Designing a Minibinder Against a Bacterial Methyltransferase

Target, a bacterial methyltransferase: MVHRKNLPKTASVAQDEGKGRLNAPSAERNMPAILSLVKRFAPHRGWALEIASGTGQHIVSLAAAVPELIWQPSDVDPSRLKSIKIWINEKKRDNVEPPILLDATETGWSKVNNQYDLIFVSNLLHLVSREEAEILITEISRALAPDGMAILYGPFKRQGELSSQGDIDFHQSIIEADPALGYKNDADILGLFAQRGLMHKQTENMPANNLSFVFQKN

Starting binder: MATIEEIAEAFVEPAIELIEELGYGEYGLDDPESLEEAADIFEEYLEEEYGDEEIEELEEFEELSEEDRRRILRRALMRAQLELERR

Folding the sequences together gives this model.
């Protein structure tokens, strides 16, 4: 028996564009909302960290949209760092630093990676444990420069509730795979940042039932 | 008759194969729509790569309601993607 492991034609278009540059349809879908959000709150100068940059699609667009900042992409996965580098090079972004290998849920990274005027993270919090989320938020709070902004974007519960059947199914799939993970509640995010002394600036409803949060360190 | 959970477990290794071929890493983990897109790709993969084989779980899967088939695909993909992250 010959077991062929050929990808469907649609699969190859959806993921690998041929030289290690990865393309995620979710990043294409949420790009306009993310760009609008970040442009409203980004400082006029300084350094920005993107946590969990993924494919690199957001960082190159953010850097074009907010050219006054120097952008630092990061991810925990070396294959993602390769994709990020390719995106930067192909888009000719000169205000984007080479990506760094960073596990943002590991205690202590802010000791080396700090003094950011903006820290941005999208689509991560449902994929970490409660304990990892606390570490992440603690390290973000420490890594921000004075007056620095933290912006979070992604799927969250609202007042303990999941907003749609799609969110229910997605959350259920996550917790069935690992019961320590799953959607975090909006109030819990607010509380974690407040405990670290950051001022809540905004919570905003985003397309596709996502939320954004904006906090400022003072 | 296998349960949804038993069929999904049988599909985890095929899901890992798909994800490794695609380089998907965390592809279907961003949001609900991403997981549904991955499930569409996975269902096609199962038919193309395993459709000519006499696999009991695939035969039982094909007899389920659309709702149950989608649940199986999502569960297997989520399990596979999270397992790959831990390796």
């Amino acid at each position: 028996m010959v077991h062929r492991k050929n990808l469907p034609k649609t699969a190859s278009v959806a993921q690998d564009e041929g030289k290690g540059r990865l393309n995620a349809p979710s990043a294409e879908r949420n790009m306009p909302a993310i760009l609008s959000l970040v442009k409203r709150f980004a400082p006029h100068r300084g350094w920005a960290l993107e946590i969990a940059s993924g494919t690199g699609q957001h960082i190159v667009s953010l850097a074009a949209a907010v050219p006054e900042l120097i952008w630092q992409p990061s991810d925990v996965d070396p294959s993602r760092l390769k994709s990020i580098k390719i995106w930067i090079n192909e888009k000719k972004r000169d205000n984007v630093e080479p990506p760094i290998l960073l596990d943002a849920t590991e205690t202590g990274w802010s000791k080396v990676n700090n003094q950011y005027d903006l820290i941005f993270v999208s689509n991560l919090l449902h994929l970490v444990s409660r304990e990892e989320a606390e570490i992440l938020i603690t390290e973000i709070s420490r890594a921000l420069a004075p007056d620095g902004m933290a912006i979070l974007y992604g799927p969250f519960k609202r007042q303990g509730e999941l907003s749609s059947q799609g969110d229910i199914d997605f959350h259920q799939s996550i917790i069935e795979a690992d019961p320590a993970l799953g959607y975090k509640n909006d109030a819990d995010i607010l509380g974690l940042f407040a405990q670290r002394g950051l001022m809540h600036k905004q919570t905003e409803n985003m397309p596709a039932n996502n939320l954004s949060f904006v906090f400022q360190k003072n | 008759m296998a349960t949804i959970e038993e069929i999904a477990e049988a599909f985890v290794e095929p899901a890992i194969e798909l994800i490794e071929e695609l380089g998907y890493g965390e592809y279907g983990l961003d949001d609900p729509e991403s997981l549904e897109e991955a499930a569409d790709i996975f269902e096609e993969y199962l038919e193309e790569e395993y459709g000519d084989e006499e696999i009991e779980e695939l035969e039982e899967f094909e007899e389920l309601s659309e709702e149950d088939r989608r649940r199986i695909l999502r569960r297997a993909l989520m399990r596979a993607q999270l397992e790959l992250e831990r390796r």

All structures and binding changes here are computed by modelling and scoring interfaces, and none is measured.

Trial 1. What does leucine in place of Glu21 do in the binder's first helix? Prediction: binding strengthens, and the change is carried forward. Glutamate rests against target Leu7. Leucine keeps that contact, reaches target Lys5 and hydrogen-bonds through its backbone to target Gln15, though two contacts elsewhere disappear. A nonpolar side chain may suit Leu7 and the hydrocarbon stem of Lys5 in this version of the binder.

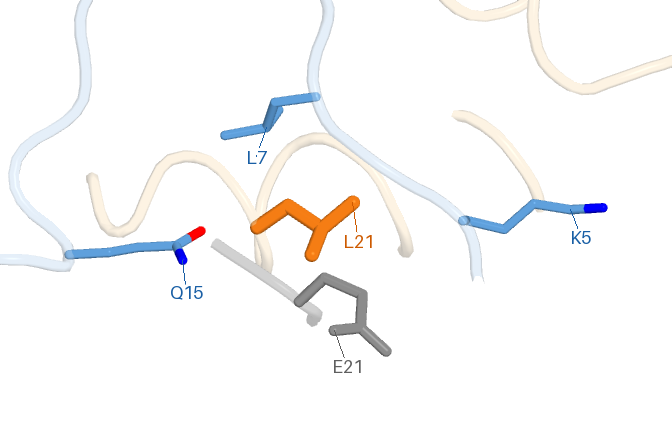
Leucine in place of Glu21 with target Lys5, Leu7 and Gln15; close-ups show the old side chain gray, the new one orange and target residues blue. Throughout, dashed lines are the polar contacts of just the one model drawn; the text goes by what most predictions agree on, which may be fewer bonds.

Trial 2. How does isoleucine in place of Asp30 fare in the binder loop after the first helix? Prediction: it ranks lower, so Asp30 stays. Aspartate hydrogen-bonds to target Ser26 and Asn123. Isoleucine touches both, adds target Leu127 and keeps a backbone bond to target His126, but its side chain cannot form hydrogen bonds. This polar site seems to suit aspartate's particular shape and chemistry.

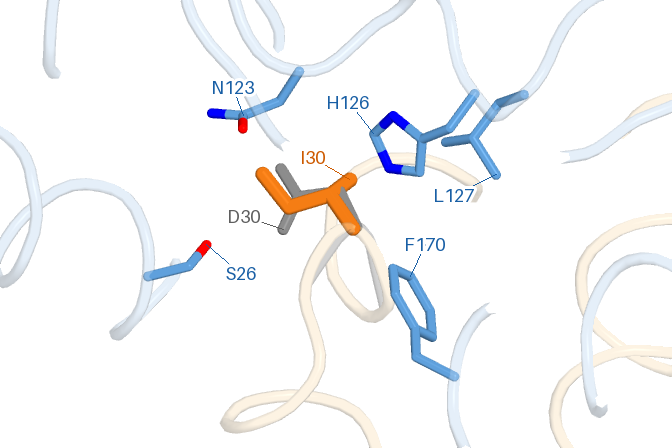
Isoleucine in place of Asp30, with target Ser26, Asn123, His126, Leu127 and Phe170.

Trial 3. What follows from glutamate in place of Ser34, in the binder's second helix? Prediction: much weaker binding, and serine is kept. Serine hydrogen-bonds to target Arg29, whereas glutamate bonds to and leans against target Ser26. The exchange alone hardly explains so large a drop. A longer acid may be difficult to fit among the binder's own Asp30, Asp31, Glu33 and Glu37.

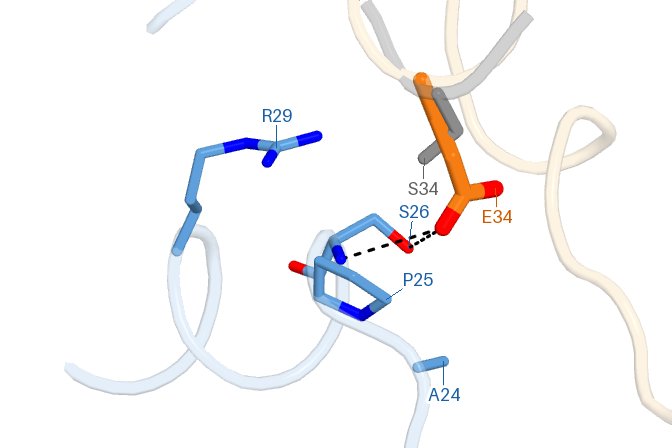
Glutamate in place of Ser34, with target Ala24, Pro25, Ser26 and Arg29.

Trial 4. Does lysine in place of Glu36, also in the second helix, make a difference? Prediction: the change is neutral and is not adopted. Glutamate sits near the like charge of target Asp169. Lysine removes that pairing but finds no lasting partner, while binder Glu33 loses its salt bridge to target Arg29 and binder Met78 loses some packing. Any relief from repulsion may be small or offset.

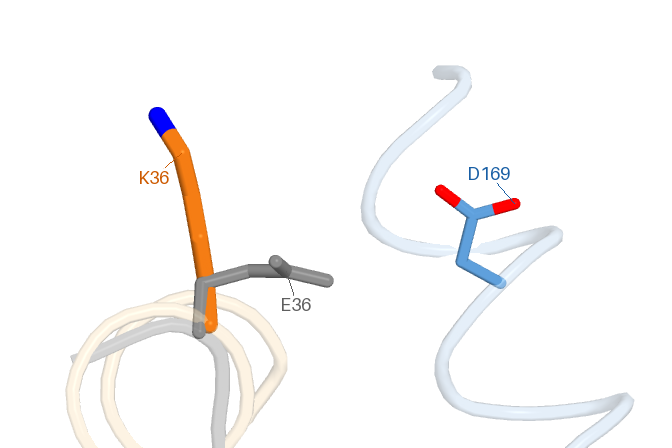
Lysine in place of Glu36, with target Asp169.

Trial 5. What about asparagine in place of Glu54, in a binder loop? Prediction: it ranks level with the best design so far, which keeps Glu54. Glutamate forms a salt bridge with target Lys5, and the uncharged asparagine makes no persistent target contact. The bridge seems to contribute little, as is common for charge pairs exposed to water.

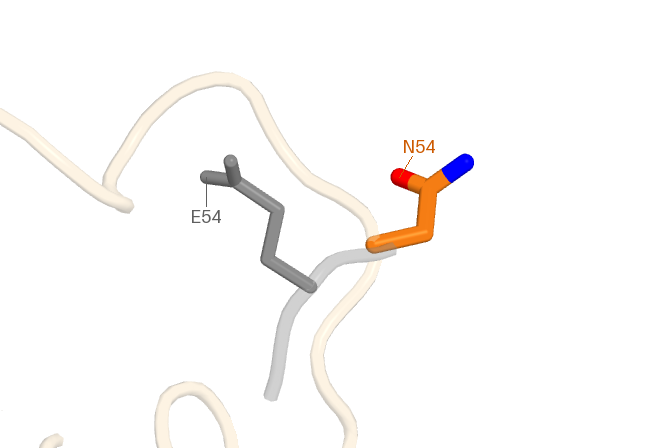
Asparagine in place of Glu54, with the old binder laid onto the new pose and no target residue near enough to draw.

Trial 6. How does the binder respond to isoleucine in place of Leu29, in the loop after its first helix? Prediction: the calculation favors it, and it joins Leu21 in the best design so far. Leucine only grazes target Phe170, while isoleucine grazes both Phe170 and Leu127. Binder Tyr27 also gains contact with Leu127, although binder Ser34 loses its bond to target Arg29 and binder Met78 loses some packing. Branching nearer the backbone may settle the loop against this nonpolar patch, but the contacts leave the cause uncertain.

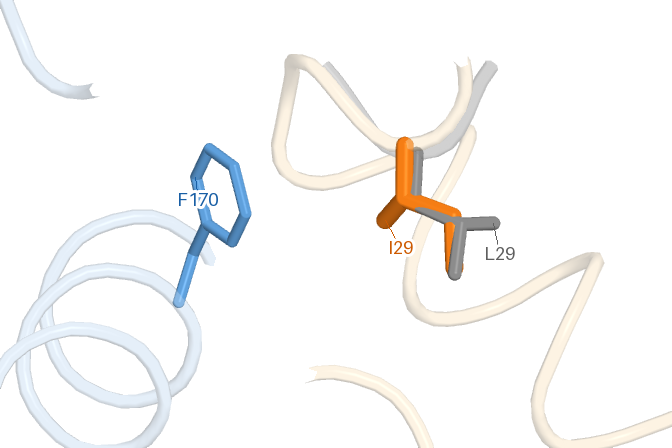
Isoleucine in place of Leu29, with target Phe170.

Trial 7. What happens with glutamate in place of Asp30 in the same loop? Prediction: the change is deleterious, and aspartate remains. Glutamate preserves the charge and the hydrogen bonds to target Ser26, Asn123 and His126, and adds packing against Ser26. Farther away, binder Glu54 loses its bridge to target Lys5. These contacts do not explain the decline. Together with the isoleucine result, it suggests that the site prefers a side chain both short and polar.

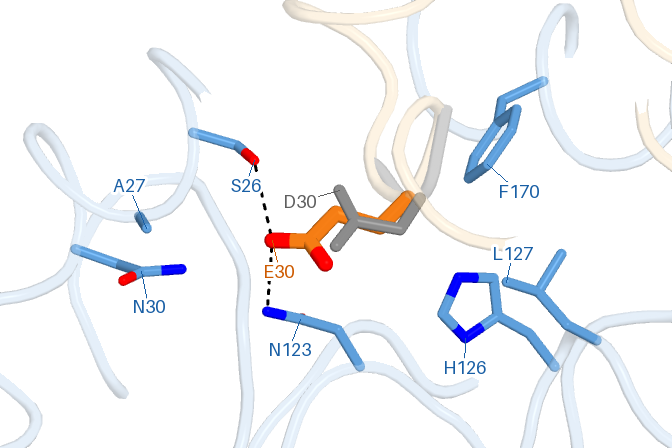
Glutamate in place of Asp30, with target Ser26, Ala27, Asn30, Asn123, His126, Leu127 and Phe170.

Trial 8. And glutamate in place of Asp31, the next residue of the binder loop? Prediction: it is strongly disfavored, so Asp31 stays. Aspartate forms a salt bridge with target Arg29. The variant cannot be placed reliably on the target, so its contacts are unknown. Since the charge is unchanged, length probably matters, perhaps because a short aspartate also helps shape the start of the second helix.

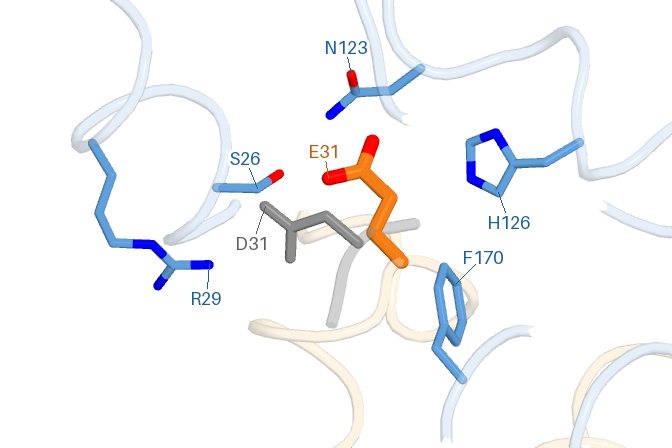
Glutamate in place of Asp31, with the variant laid onto the earlier design's pose and target Ser26, Arg29, Asn123, His126 and Phe170 drawn.

Trial 9. What comes of tryptophan in place of Leu22, in the binder's first helix? Prediction: this variant binds far worse and is set aside. The binder's leucine lies against target Leu7, whereas tryptophan merely brushes the target's own Leu22. Binder Tyr27 also loses its contacts with target Leu124 and Leu127. The large ring may fit poorly here and disturb the neighboring loop.

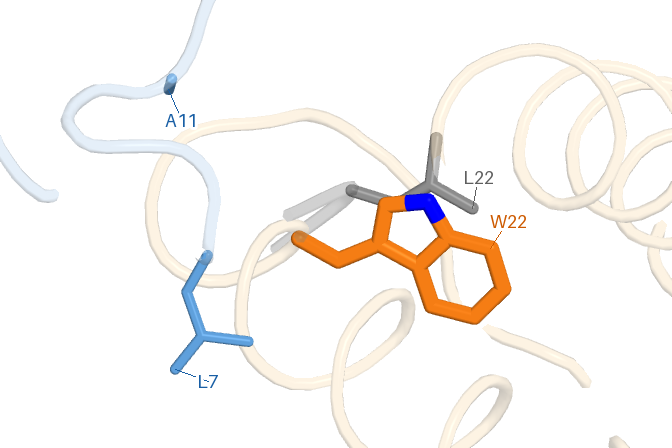
Tryptophan in place of binder Leu22, with target Leu7 and Ala11.

Trial 10. How does lysine in place of Arg74 perform in the binder's fourth helix? Prediction: it weakens binding, and arginine is retained. Arginine both packs against target Asp169 and forms a salt bridge with it. Lysine keeps only the bridge. Arginine's broad, flat charged group probably provides a fit that positive charge alone does not.

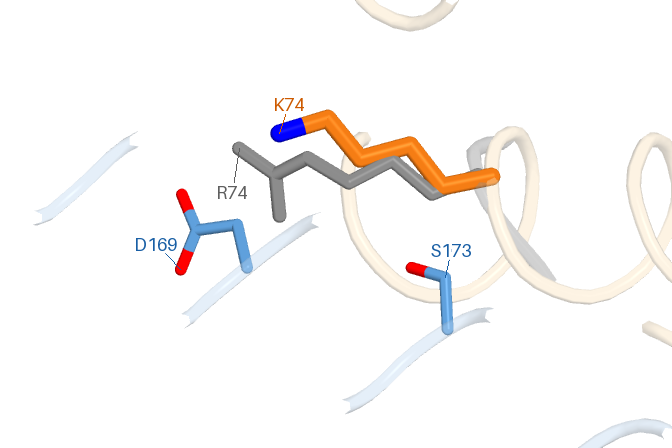
Lysine in place of Arg74, with target Asp169 and Ser173.

Trial 11. What is the effect of methionine in place of Leu35, in the binder's second helix? Prediction: it is beneficial and enters the best design so far. Both side chains lie against target Phe170. With methionine present, binder Met78 gains contacts with target Leu127, Ile174 and Ala177. The flexible, unbranched side chain may adapt to the aromatic ring and let the fourth helix sit closer to the nonpolar surface.

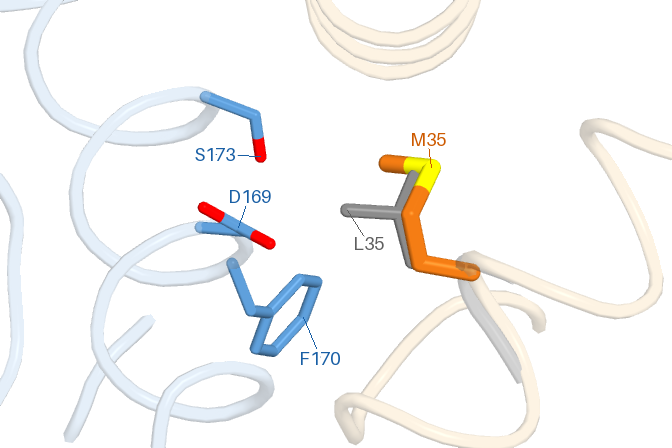
Methionine in place of Leu35, with target Asp169, Phe170 and Ser173.

Trial 12. Does glutamine in place of Glu26, in the loop after the binder's first helix, shift the ranking? Prediction: it ranks about the same and is not kept. Glutamate touches target Asp77 despite their like charges. Glutamine gives up that contact and makes a backbone hydrogen bond with target Arg80, while binder Arg75 loses its bridge to target Glu176. Removing this apparent repulsion brings no net gain.

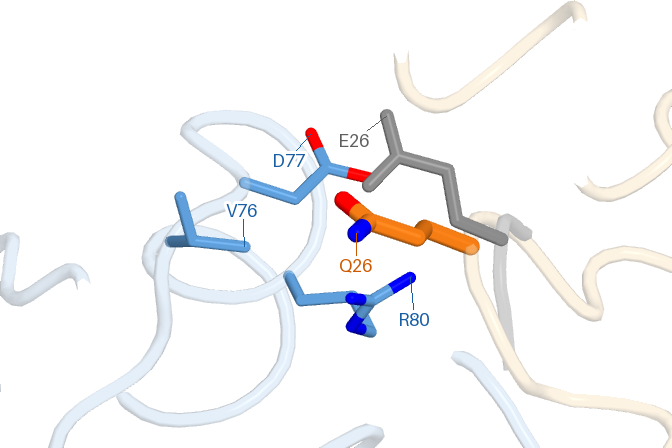
Glutamine in place of Glu26, with target Val76, Asp77 and Arg80.

Trial 13. What does glutamate in place of Leu21 do, restoring the original residue in the first helix? Prediction: the reversal is neutral, and Leu21 stays. Glutamate keeps the contact with target Leu7 but not Lys5. Binder Tyr27 moves from target Leu124 and Leu127 to Ala24, and binder Glu26 leaves target Asp77 for target Leu22. Leucine's earlier advantage thus seems to depend on context, fading once Ile29 and Met35 are present.

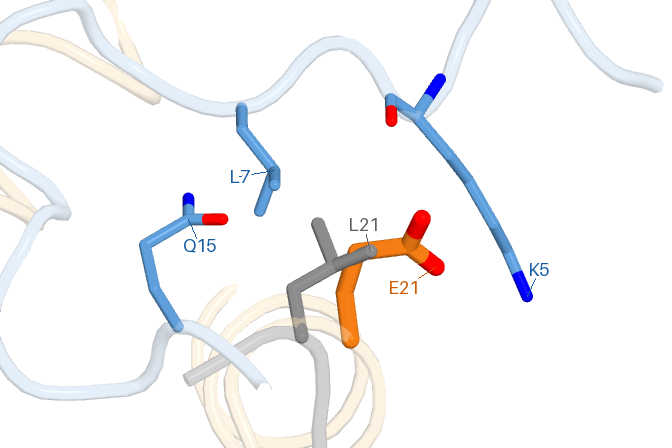
Glutamate in place of Leu21, with target Lys5, Leu7 and Gln15.

Trial 14. How does aspartate in place of Leu22 fare in the same binder helix? Prediction: binding is essentially unchanged, and leucine remains. Aspartate makes only slight contact with target Leu7, but binder Tyr24 now reaches that residue and may compensate. Binder Tyr27 loses target Leu124 and Leu127, as it does with tryptophan here, so that loss cannot by itself explain tryptophan's result. Position 22 appears more sensitive to bulk than to polarity.

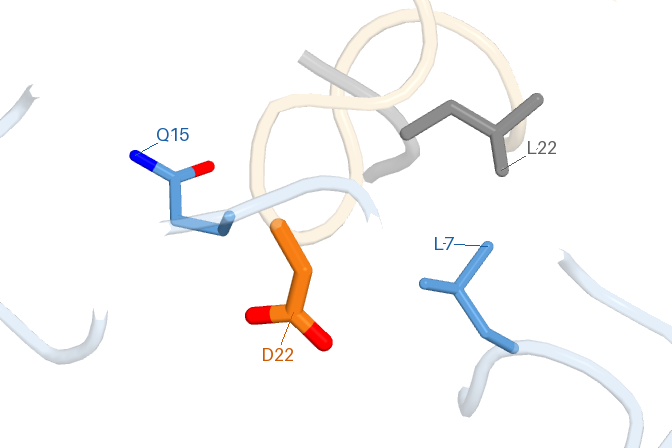
Aspartate in place of binder Leu22, with the old binder laid onto the new pose and target Leu7 and Gln15 drawn.

Trial 15. What about tryptophan in place of Glu26 in the binder loop? Prediction: the calculation neither favors nor disfavors it, so Glu26 stays. Glutamate's contact with target Asp77 disappears, and the ring finds no stable partner on the target. Extra nonpolar area probably offers little without a surface to bury it against.

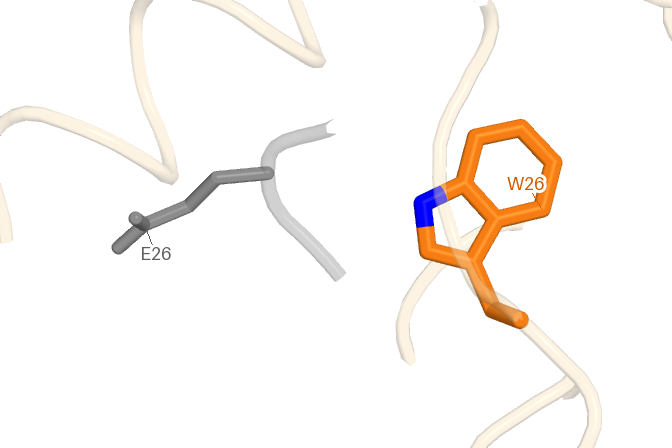
Tryptophan in place of Glu26, with the old binder laid onto the new pose and no target residue near enough to draw.

Trial 16. What results from proline in place of Glu20, late in the binder's first helix? Prediction: the ranking hardly moves, and the change is left out. Neither residue contacts the target consistently. Elsewhere, binder Gly23 gains a backbone bond with target Asn23 and binder Glu48 meets target Pro8, while binder Leu22, Glu54 and Arg79 each lose a contact. Proline often disrupts helices, but may be tolerated this close to the helix end.

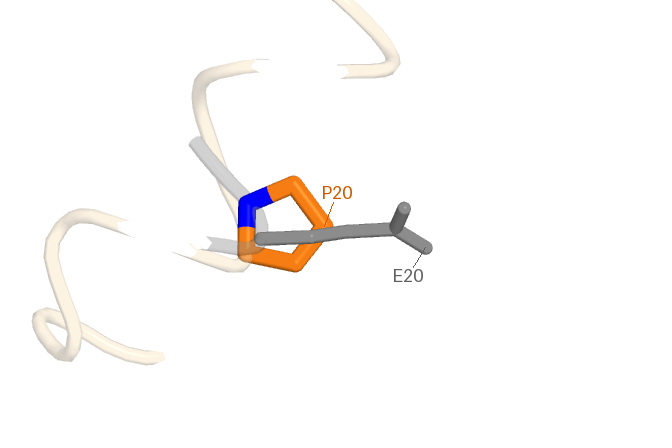
Proline in place of Glu20, with no target residue near enough to draw.

Trial 17. How does aspartate in place of Glu26 compare in the binder loop? Prediction: it is neutral, and glutamate is kept. The shorter acid no longer packs against target Asp77 but remains near its negative charge. With glutamine, tryptophan and aspartate all ranking like glutamate, this position seems to contribute little.

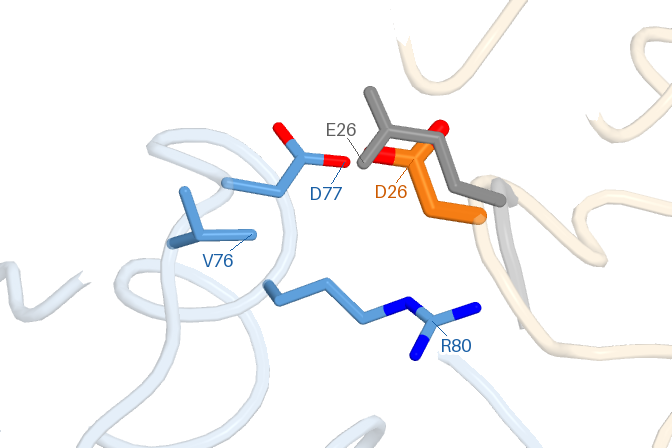
Aspartate in place of Glu26, with target Val76, Asp77 and Arg80.

The best design overall carries leucine in place of Glu21, isoleucine in place of Leu29 and methionine in place of Leu35. It ranks far higher than the starting binder, and its interface is modelled with confidence.

Final binder: MATIEEIAEAFVEPAIELIELLGYGEYGIDDPESMEEAADIFEEYLEEEYGDEEIEELEEFEELSEEDRRRILRRALMRAQLELERR

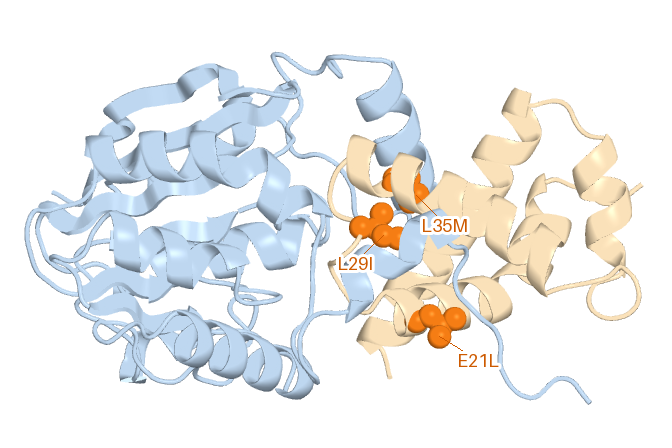
The whole final complex, with the target pale blue, the binder pale orange and side chains that differ from the start as orange spheres.

What does this target want from a binder? The predictions favor well-fitted nonpolar side chains around target Phe170 and Leu127: isoleucine at binder position 29 and methionine at 35. Binder Pro32 and Met78 also cover this patch in the model, though neither is varied here. Leucine at binder position 21, beside target Lys5 and Leu7, is favored at first but appears dispensable later.

At the polar contacts, the predictions favor exact size as well as charge. They prefer binder Asp30 for target Ser26, Asn123 and His126, binder Asp31 for target Arg29, a small serine at binder position 34, and binder Arg74 for target Asp169.

The calculation argues against lengthening either aspartate, or placing isoleucine at 30, glutamate at 34, tryptophan at 22 or lysine at 74. Binder positions 20, 26, 36 and 54 tolerate the changes tried, with no predicted gain in binding from any of them.